# Side-chain edits to a minibinder against a DUF427-domain protein

The starting design is a 94-residue minibinder modelled with two helices lying against a DUF427-domain-containing protein from Dothideomycetes. All structures and binding effects described here are computed predictions rather than measurements.

Target sequence: MPIATALVNGHIVASTTTPETVDGNLYFPPSSLTKSYFTPTDTKTHCPYKGDASYYTITTNNTEVKDAAWYYPEPRAGFEKIKGYVAFYKGKAGVEVKNE

Starting binder sequence: QSLVEQYENELDLIDHQKNDTLGMMAKAVRLYNKLRSQGGKYGKGYEPQLRQLIATYYGLLRYYYQLERERRDVLRRLRRERRRERRRRRRRRR

Helix 1 supplies most of the interface. Binder N9 hydrogen-bonds to target D67 and K92, and binder D12 meets target Y89 and K92. Binder L13, H16 and Q17 cover a surface formed by target T43, T45, Y55, W70 and Y89. Binder D20 forms a salt bridge with target K50 while lying near the like charge of target D23, and binder M24 rests against target C47 and K50. On helix 2, T56, L60 and Y63 meet target H46, P48 and Y49.

Each round edits the template, meaning the best design so far, and is compared with it.

## Round 1: G23S

The G23S variant shows essentially unchanged predicted binding. Binder position 23, on helix 1, only grazes target D23, whether it holds glycine or serine. The added hydroxyl finds no steady partner, which suggests room for a small side chain but little to gain from one. The starting design remains the template.

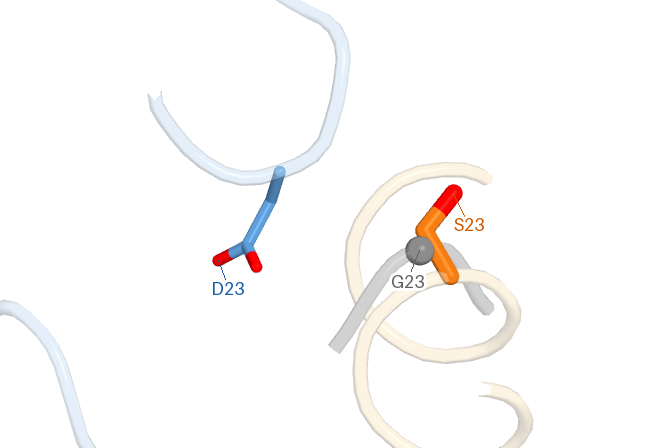
G23S beside target D23, with the old side chain in gray, the new one in orange and the target in blue. The close-ups each come from a single predicted structure, whose polar contacts are dashed; the text follows the consensus of the predictions, so the two can differ.

## Round 2: Y63S

With Y63S, the binder is predicted to underperform the template by a wide margin. On helix 2, Y63 hydrogen-bonds to the backbone of target H46 and lies against target P48, whereas the serine variant cannot be placed on the target with confidence. Aromatic rings pair well with proline, and serine probably lacks both the surface and the reach to stand in for tyrosine. The template keeps Y63.

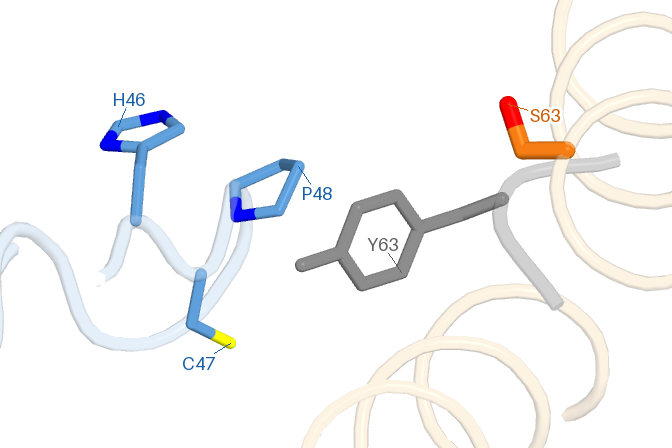
Y63S with target H46, C47 and P48.

## Round 3: L60W

The computed outcome of L60W is strongly negative for binding. L60, on helix 2, makes a hydrophobic contact with target Y49, and with tryptophan in its place no reliable bound arrangement emerges. Tryptophan is also hydrophobic, so the likely difficulty is fitting its large, rigid ring system into a space that suits leucine. The edit is dropped.

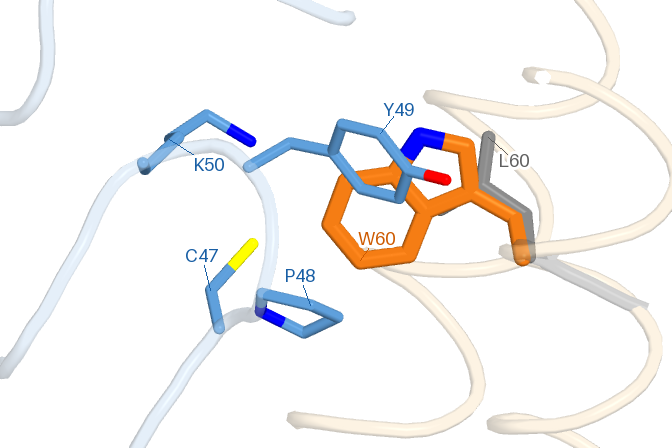
L60W, laid onto the earlier design's pose, with target C47, P48, Y49 and K50.

## Round 4: M24S+K27R

After M24S+K27R, modelled binding of the target improves. On helix 1, M24 rests against target C47 and K50, while the smaller S24 hydrogen-bonds to target D23 and K50 and touches target Y49. A turn further along, binder K27 hardly reaches target D23, but R27 settles against it. A backbone hydrogen bond between binder T56 and target Y49 is lost.

This charged patch plausibly prefers a small hydrogen-bonding group to methionine, and arginine complements the target's aspartate. The edits arrive together, so neither can take the credit alone. Both enter the template.

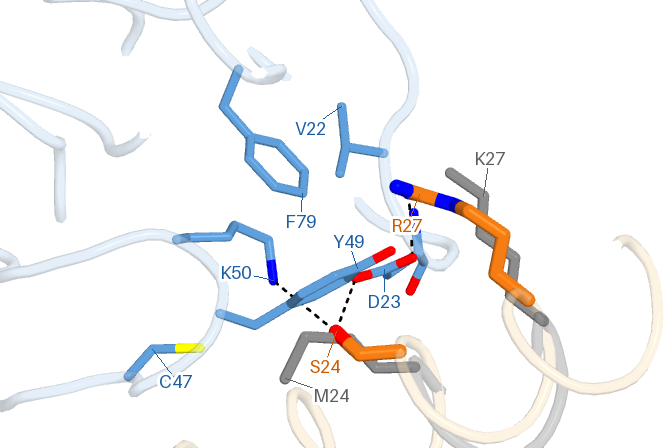
M24S+K27R with nearby target residues, including D23, C47, Y49 and K50.

## Round 5: H16R

The predicted effect of H16R on binding is highly favorable. In the template, H16 on helix 1 hydrogen-bonds to target Y55 and lies against target Y55, W70 and Y89. R16 keeps exactly these partners. Elsewhere, binder N9 gains a contact with target K66, and binder R27 gains a hydrogen bond to target Y49.

The unchanged partners at position 16 do not explain so large a gain. One possibility is that arginine's flat, positively charged guanidinium group makes cation–π interactions with the aromatic cluster, which a mostly neutral histidine would not offer. R16 is carried forward.

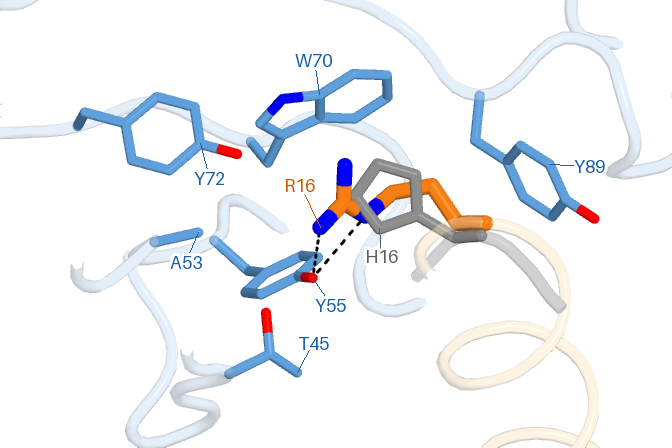
H16R among target residues including Y55, W70, Y72 and Y89.

## Round 6: Y42S

The Y42S variant shows about the same computed binding as the template. Position 42 lies in a binder loop, and neither tyrosine nor serine makes lasting contact with the target. Binder S24 loses its contact with target Y49 and binder R27 its hydrogen bond to that residue, apparently at little cost. The edit is not adopted.

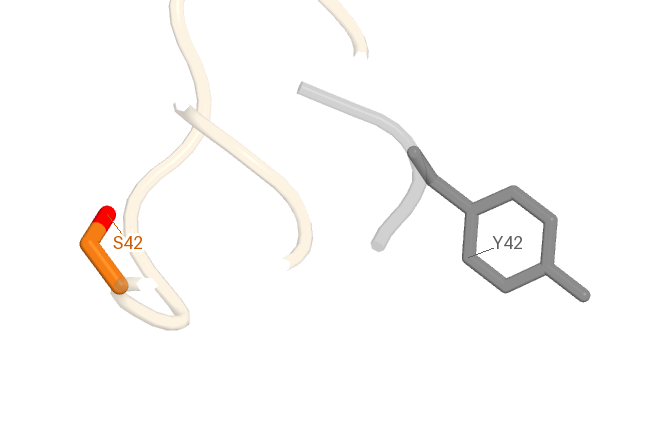
Y42S, with the old binder laid onto the new pose and no target residue near enough to draw.

## Round 7: Q38D

With Q38D, the binder is expected to perform like the template. Position 38 sits on helix 1 beyond the stretch that meets the target, and neither side chain engages it. The new negative charge is probably too remote to matter. The template stays as it is.

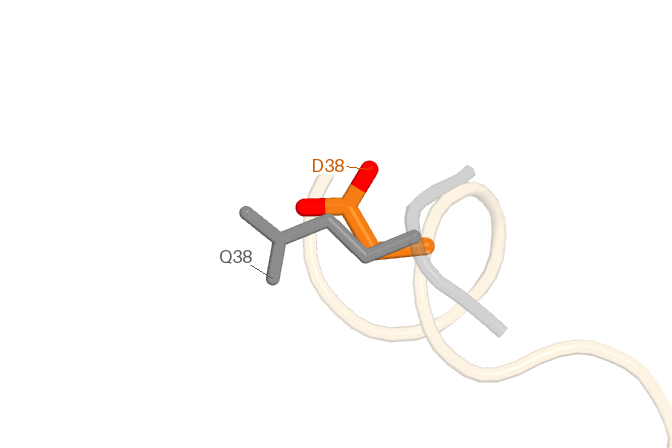
Q38D, with no target residue within drawing range.

## Round 8: G23D+R27H

Against the template, the computed outcome of G23D+R27H is negative for binding. The new aspartate on helix 1 comes up against the target's own D23, while binder H27 hydrogen-bonds to target Y49 as R27 does. Binder D12 exchanges its packing against target Y89 for a backbone hydrogen bond.

Together the edits add a negative charge and remove a positive one beside an acidic target residue. Less favorable electrostatics is a reasonable explanation, although the share of each edit is unknown. Neither is kept.

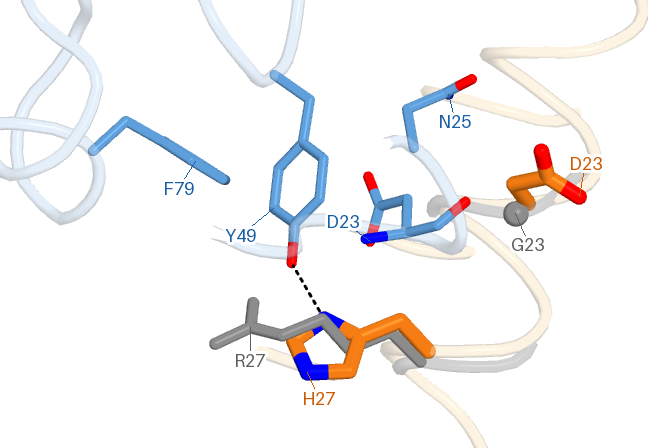
G23D+R27H with target D23, N25, Y49 and F79.

## Round 9: Q17H

After Q17H, predicted binding deteriorates sharply. Q17, on helix 1, lies against T45 on a target strand, and the histidine variant yields no trustworthy model of the complex. A rigid ring may fit poorly where a slender, flexible side chain can follow the surface, but there are no new contacts to confirm this. The template retains Q17.

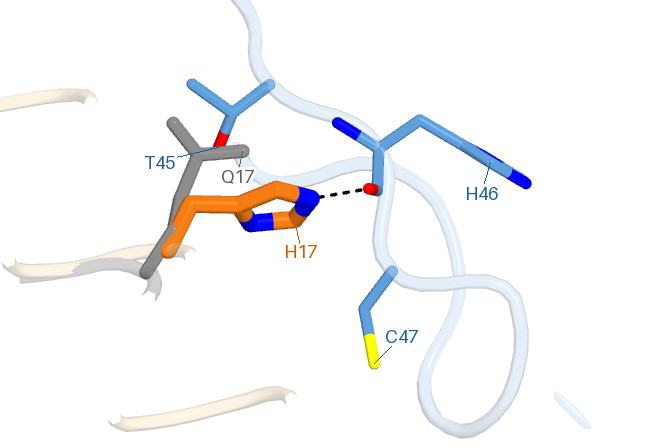
Q17H with target T45, H46 and C47.

## Round 10: D12E+S24Y

The modelled effect of D12E+S24Y on binding is very unfavorable. Both positions are on helix 1, where D12 touches target Y89 and K92, and S24 hydrogen-bonds to target D23 and K50 beside target Y49. The variant's position on the target is uncertain.

Tyrosine could crowd the polar site that serine occupies, and glutamate, though equal in charge to aspartate, reaches further. Either edit or both may be responsible, and both are discarded.

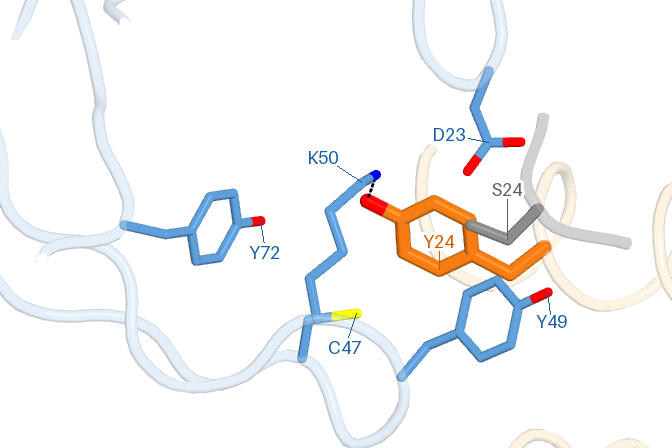
S24Y with target residues including D23, C47, Y49 and K50.

## Round 11: G59M

The G59M variant shows better predicted binding. G59, on helix 2, has no stable contact with the target, whereas M59 reaches target P48 and Y49. Binder D12 meanwhile loses its contact with target Y89.

Methionine's flexible, nonpolar chain suits the faces of proline and tyrosine rings. It probably extends the hydrophobic patch that binder L60 and Y63 already form around this target loop, and replacing glycine may also steady the helix. M59 joins the template.

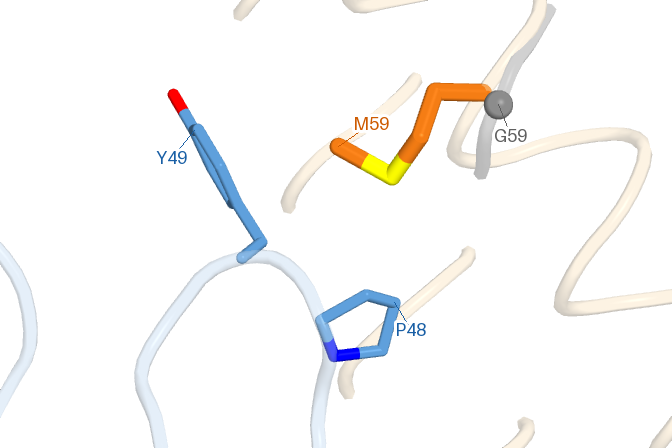
G59M with target P48 and Y49.

## Round 12: G23A+Q49E

With G23A+Q49E, the binder performs much like the template in the predictions. On helix 1, A23 makes fuller contact with target D23 than glycine does. Binder position 49, on helix 2, has no consistent target partner as either glutamine or glutamate. Binder D12 loses the salt bridge it makes with target K92 in the template and gains a backbone hydrogen bond to target Y89. These shifts seem to be minor or to cancel, and neither edit is retained.

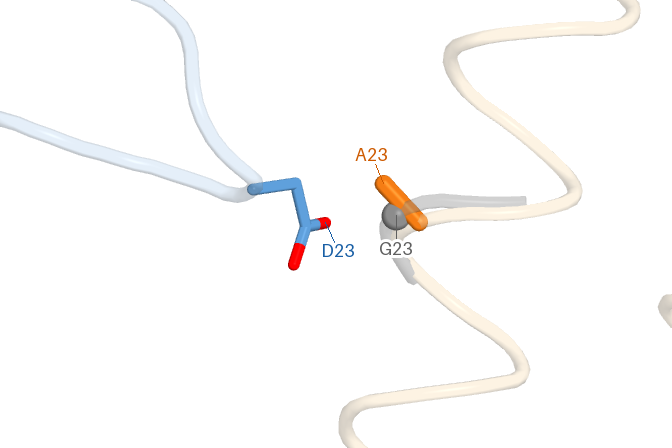
G23A beside target D23.

## Round 13: Q17E

The computed outcome of Q17E is flat for binding. Binder E17 lies against target T45 just as Q17 does, and binder D12 regains contact with target Y89. Glutamate has nearly the shape of glutamine, so this result, set beside the histidine of round 9, suggests that shape matters more here than charge. The template is unchanged.

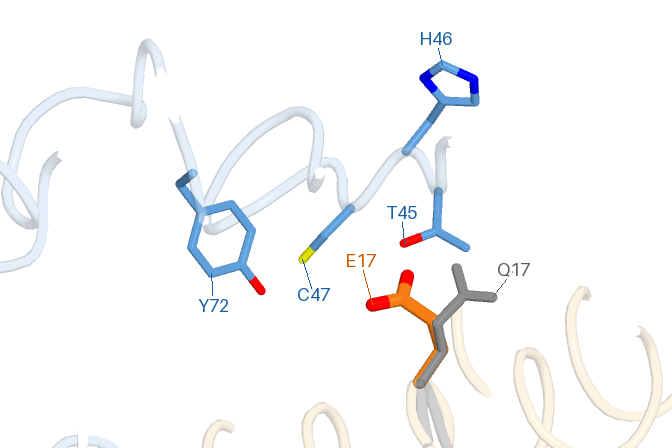
Q17E with target T45, H46, C47 and Y72.

## Round 14: R16L+D20H

After R16L+D20H, modelled binding deteriorates greatly. Binder L16 still touches target W70 and Y89 but cannot make arginine's hydrogen bond to target Y55. A turn along helix 1, H20 lies against target W70, and the salt bridge from binder D20 to target K50 is gone, as is the like-charge pairing with target D23. Binder D12 again trades its salt bridge with target K92 for a backbone hydrogen bond to target Y89.

That trade also occurs without penalty in round 12, so the polar interactions lost at positions 16 and 20 are the likelier cause, in unknown proportions. Both edits are set aside.

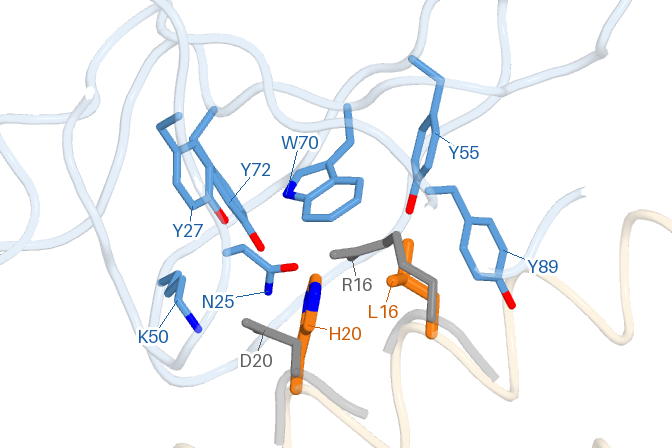
R16L+D20H with target residues including K50, Y55, W70 and Y89.

## Round 15: L13I

The predicted effect of L13I on binding is roughly null. On helix 1, L13 touches target T43 and Y55, while I13 touches target Y55 and D67. The two side chains are equal in size and differ in branching, so a medium nonpolar residue that covers target Y55 may be enough. The template keeps leucine.

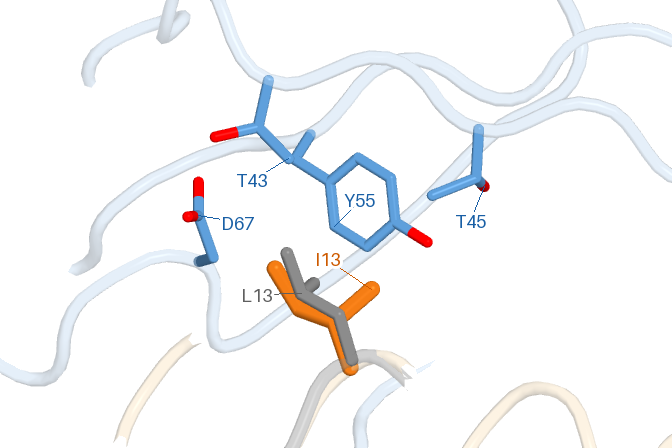
L13I with target T43, T45, Y55 and D67.

## Round 16: R16M+L60M

The R16M+L60M variant shows far poorer computed binding. Binder M16 lies against target Y55, W70 and Y89 but lacks the hydrogen bond to Y55. On helix 2, M60 keeps leucine's contact with target Y49. Binder D12 gains contact with target Y89 and loses its salt bridge with target K92.

As in round 14, a large loss accompanies a nonpolar residue at position 16, which fits the idea that the aromatic cluster favors arginine's charge and hydrogen bonding. Neither round isolates that position, however, and L60M may contribute. Neither edit goes forward.

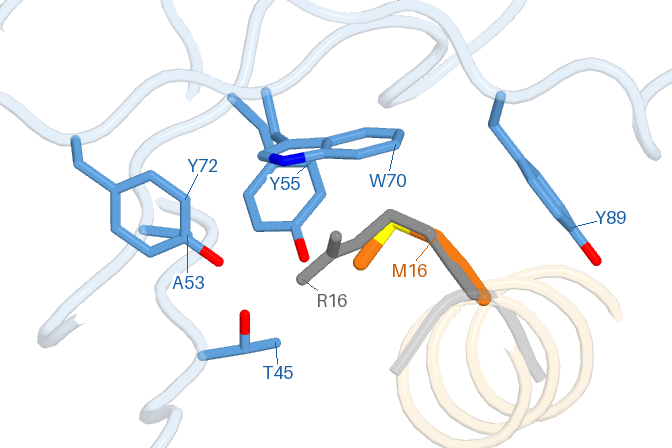
R16M among target residues including Y55, W70, Y72 and Y89.

## Round 17: N19D

With N19D, the binder is predicted to perform on a par with the template. Both asparagine and aspartate at this helix 1 position only brush target Y89. The side chain appears too peripheral for its charge to count, and the edit is not taken up.

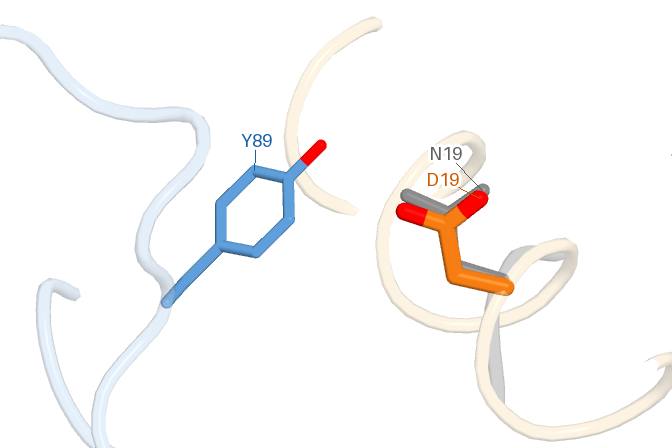
N19D beside target Y89.

## Round 18: Q17M+M59E

Relative to the template, the computed outcome of Q17M+M59E is strongly negative for binding. Binder M17 preserves the contact with target T45, but E59 no longer holds against target P48 and Y49. A carboxylate is costly to remove from water and is a poor match for those ring faces.

The lost contacts point toward position 59. Yet the drop exceeds the gain from adding methionine there in round 11, so the new charge or the loss of a polar group at position 17 may also matter. The template stands.

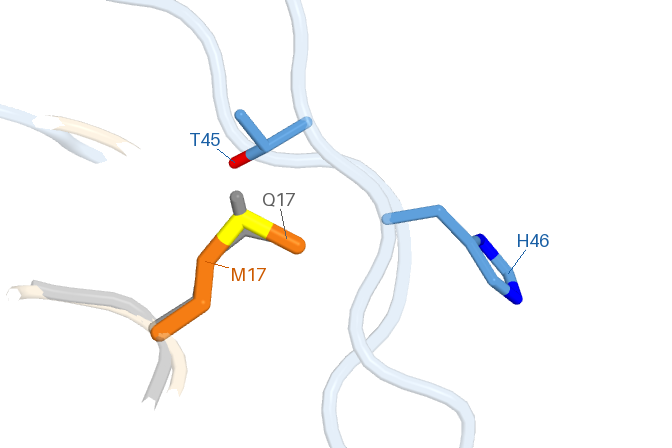
Q17M with target T45 and H46.

## The final design

The best design is the template established in round 11, which carries H16R+M24S+K27R+G59M. It is predicted to bind far better than the starting design, and its interface is modelled with confidence.

Final binder sequence: QSLVEQYENELDLIDRQKNDTLGSMARAVRLYNKLRSQGGKYGKGYEPQLRQLIATYYMLLRYYYQLERERRDVLRRLRRERRRERRRRRRRRR

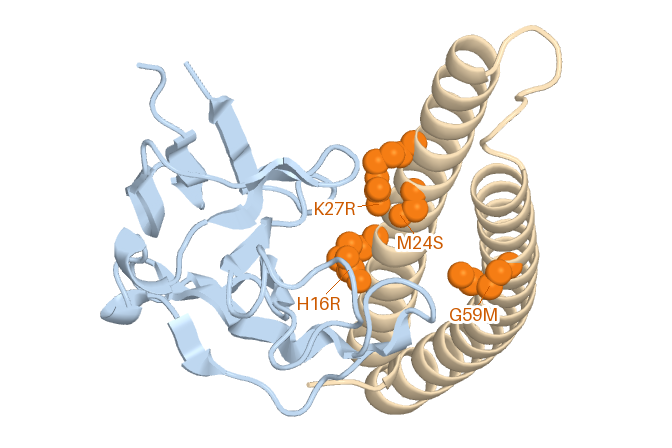
The final complex, with the target in pale blue, the binder in pale orange and the side chains that differ from the start as orange spheres.

## What the target wants from a binder

On helix 1, the predictions most clearly favor arginine at position 16, hydrogen-bonded to target Y55 and lying against target W70 and Y89. Around target D23 and K50 they favor complementary polar residues: in the final model, binder D20 pairs with the lysine, R27 pairs with the aspartate, and the small S24 hydrogen-bonds to both. Position 13 accepts leucine or isoleucine, and position 17 glutamine or glutamate. Binder Q1, N9 and D12 add polar contacts across target K66, D67 and K92, though their individual worth is untested.

On helix 2, the predictions favor nonpolar coverage of target P48 and Y49 by methionine at 59, leucine at 60 and tyrosine at 63, with binder T56 alongside. The tyrosine also hydrogen-bonds to the backbone of target H46.

The predictions disfavor serine at binder position 63, tryptophan at 60 and histidine at 17. Paired edits argue, less firmly, against nonpolar residues at 16, loss of the acid at 20, bulk at 24, glutamate at 59 and a more negative surface facing target D23. The edits tried at binder positions 19, 38, 42 and 49, like small neutral residues at 23, leave expected binding about where it is.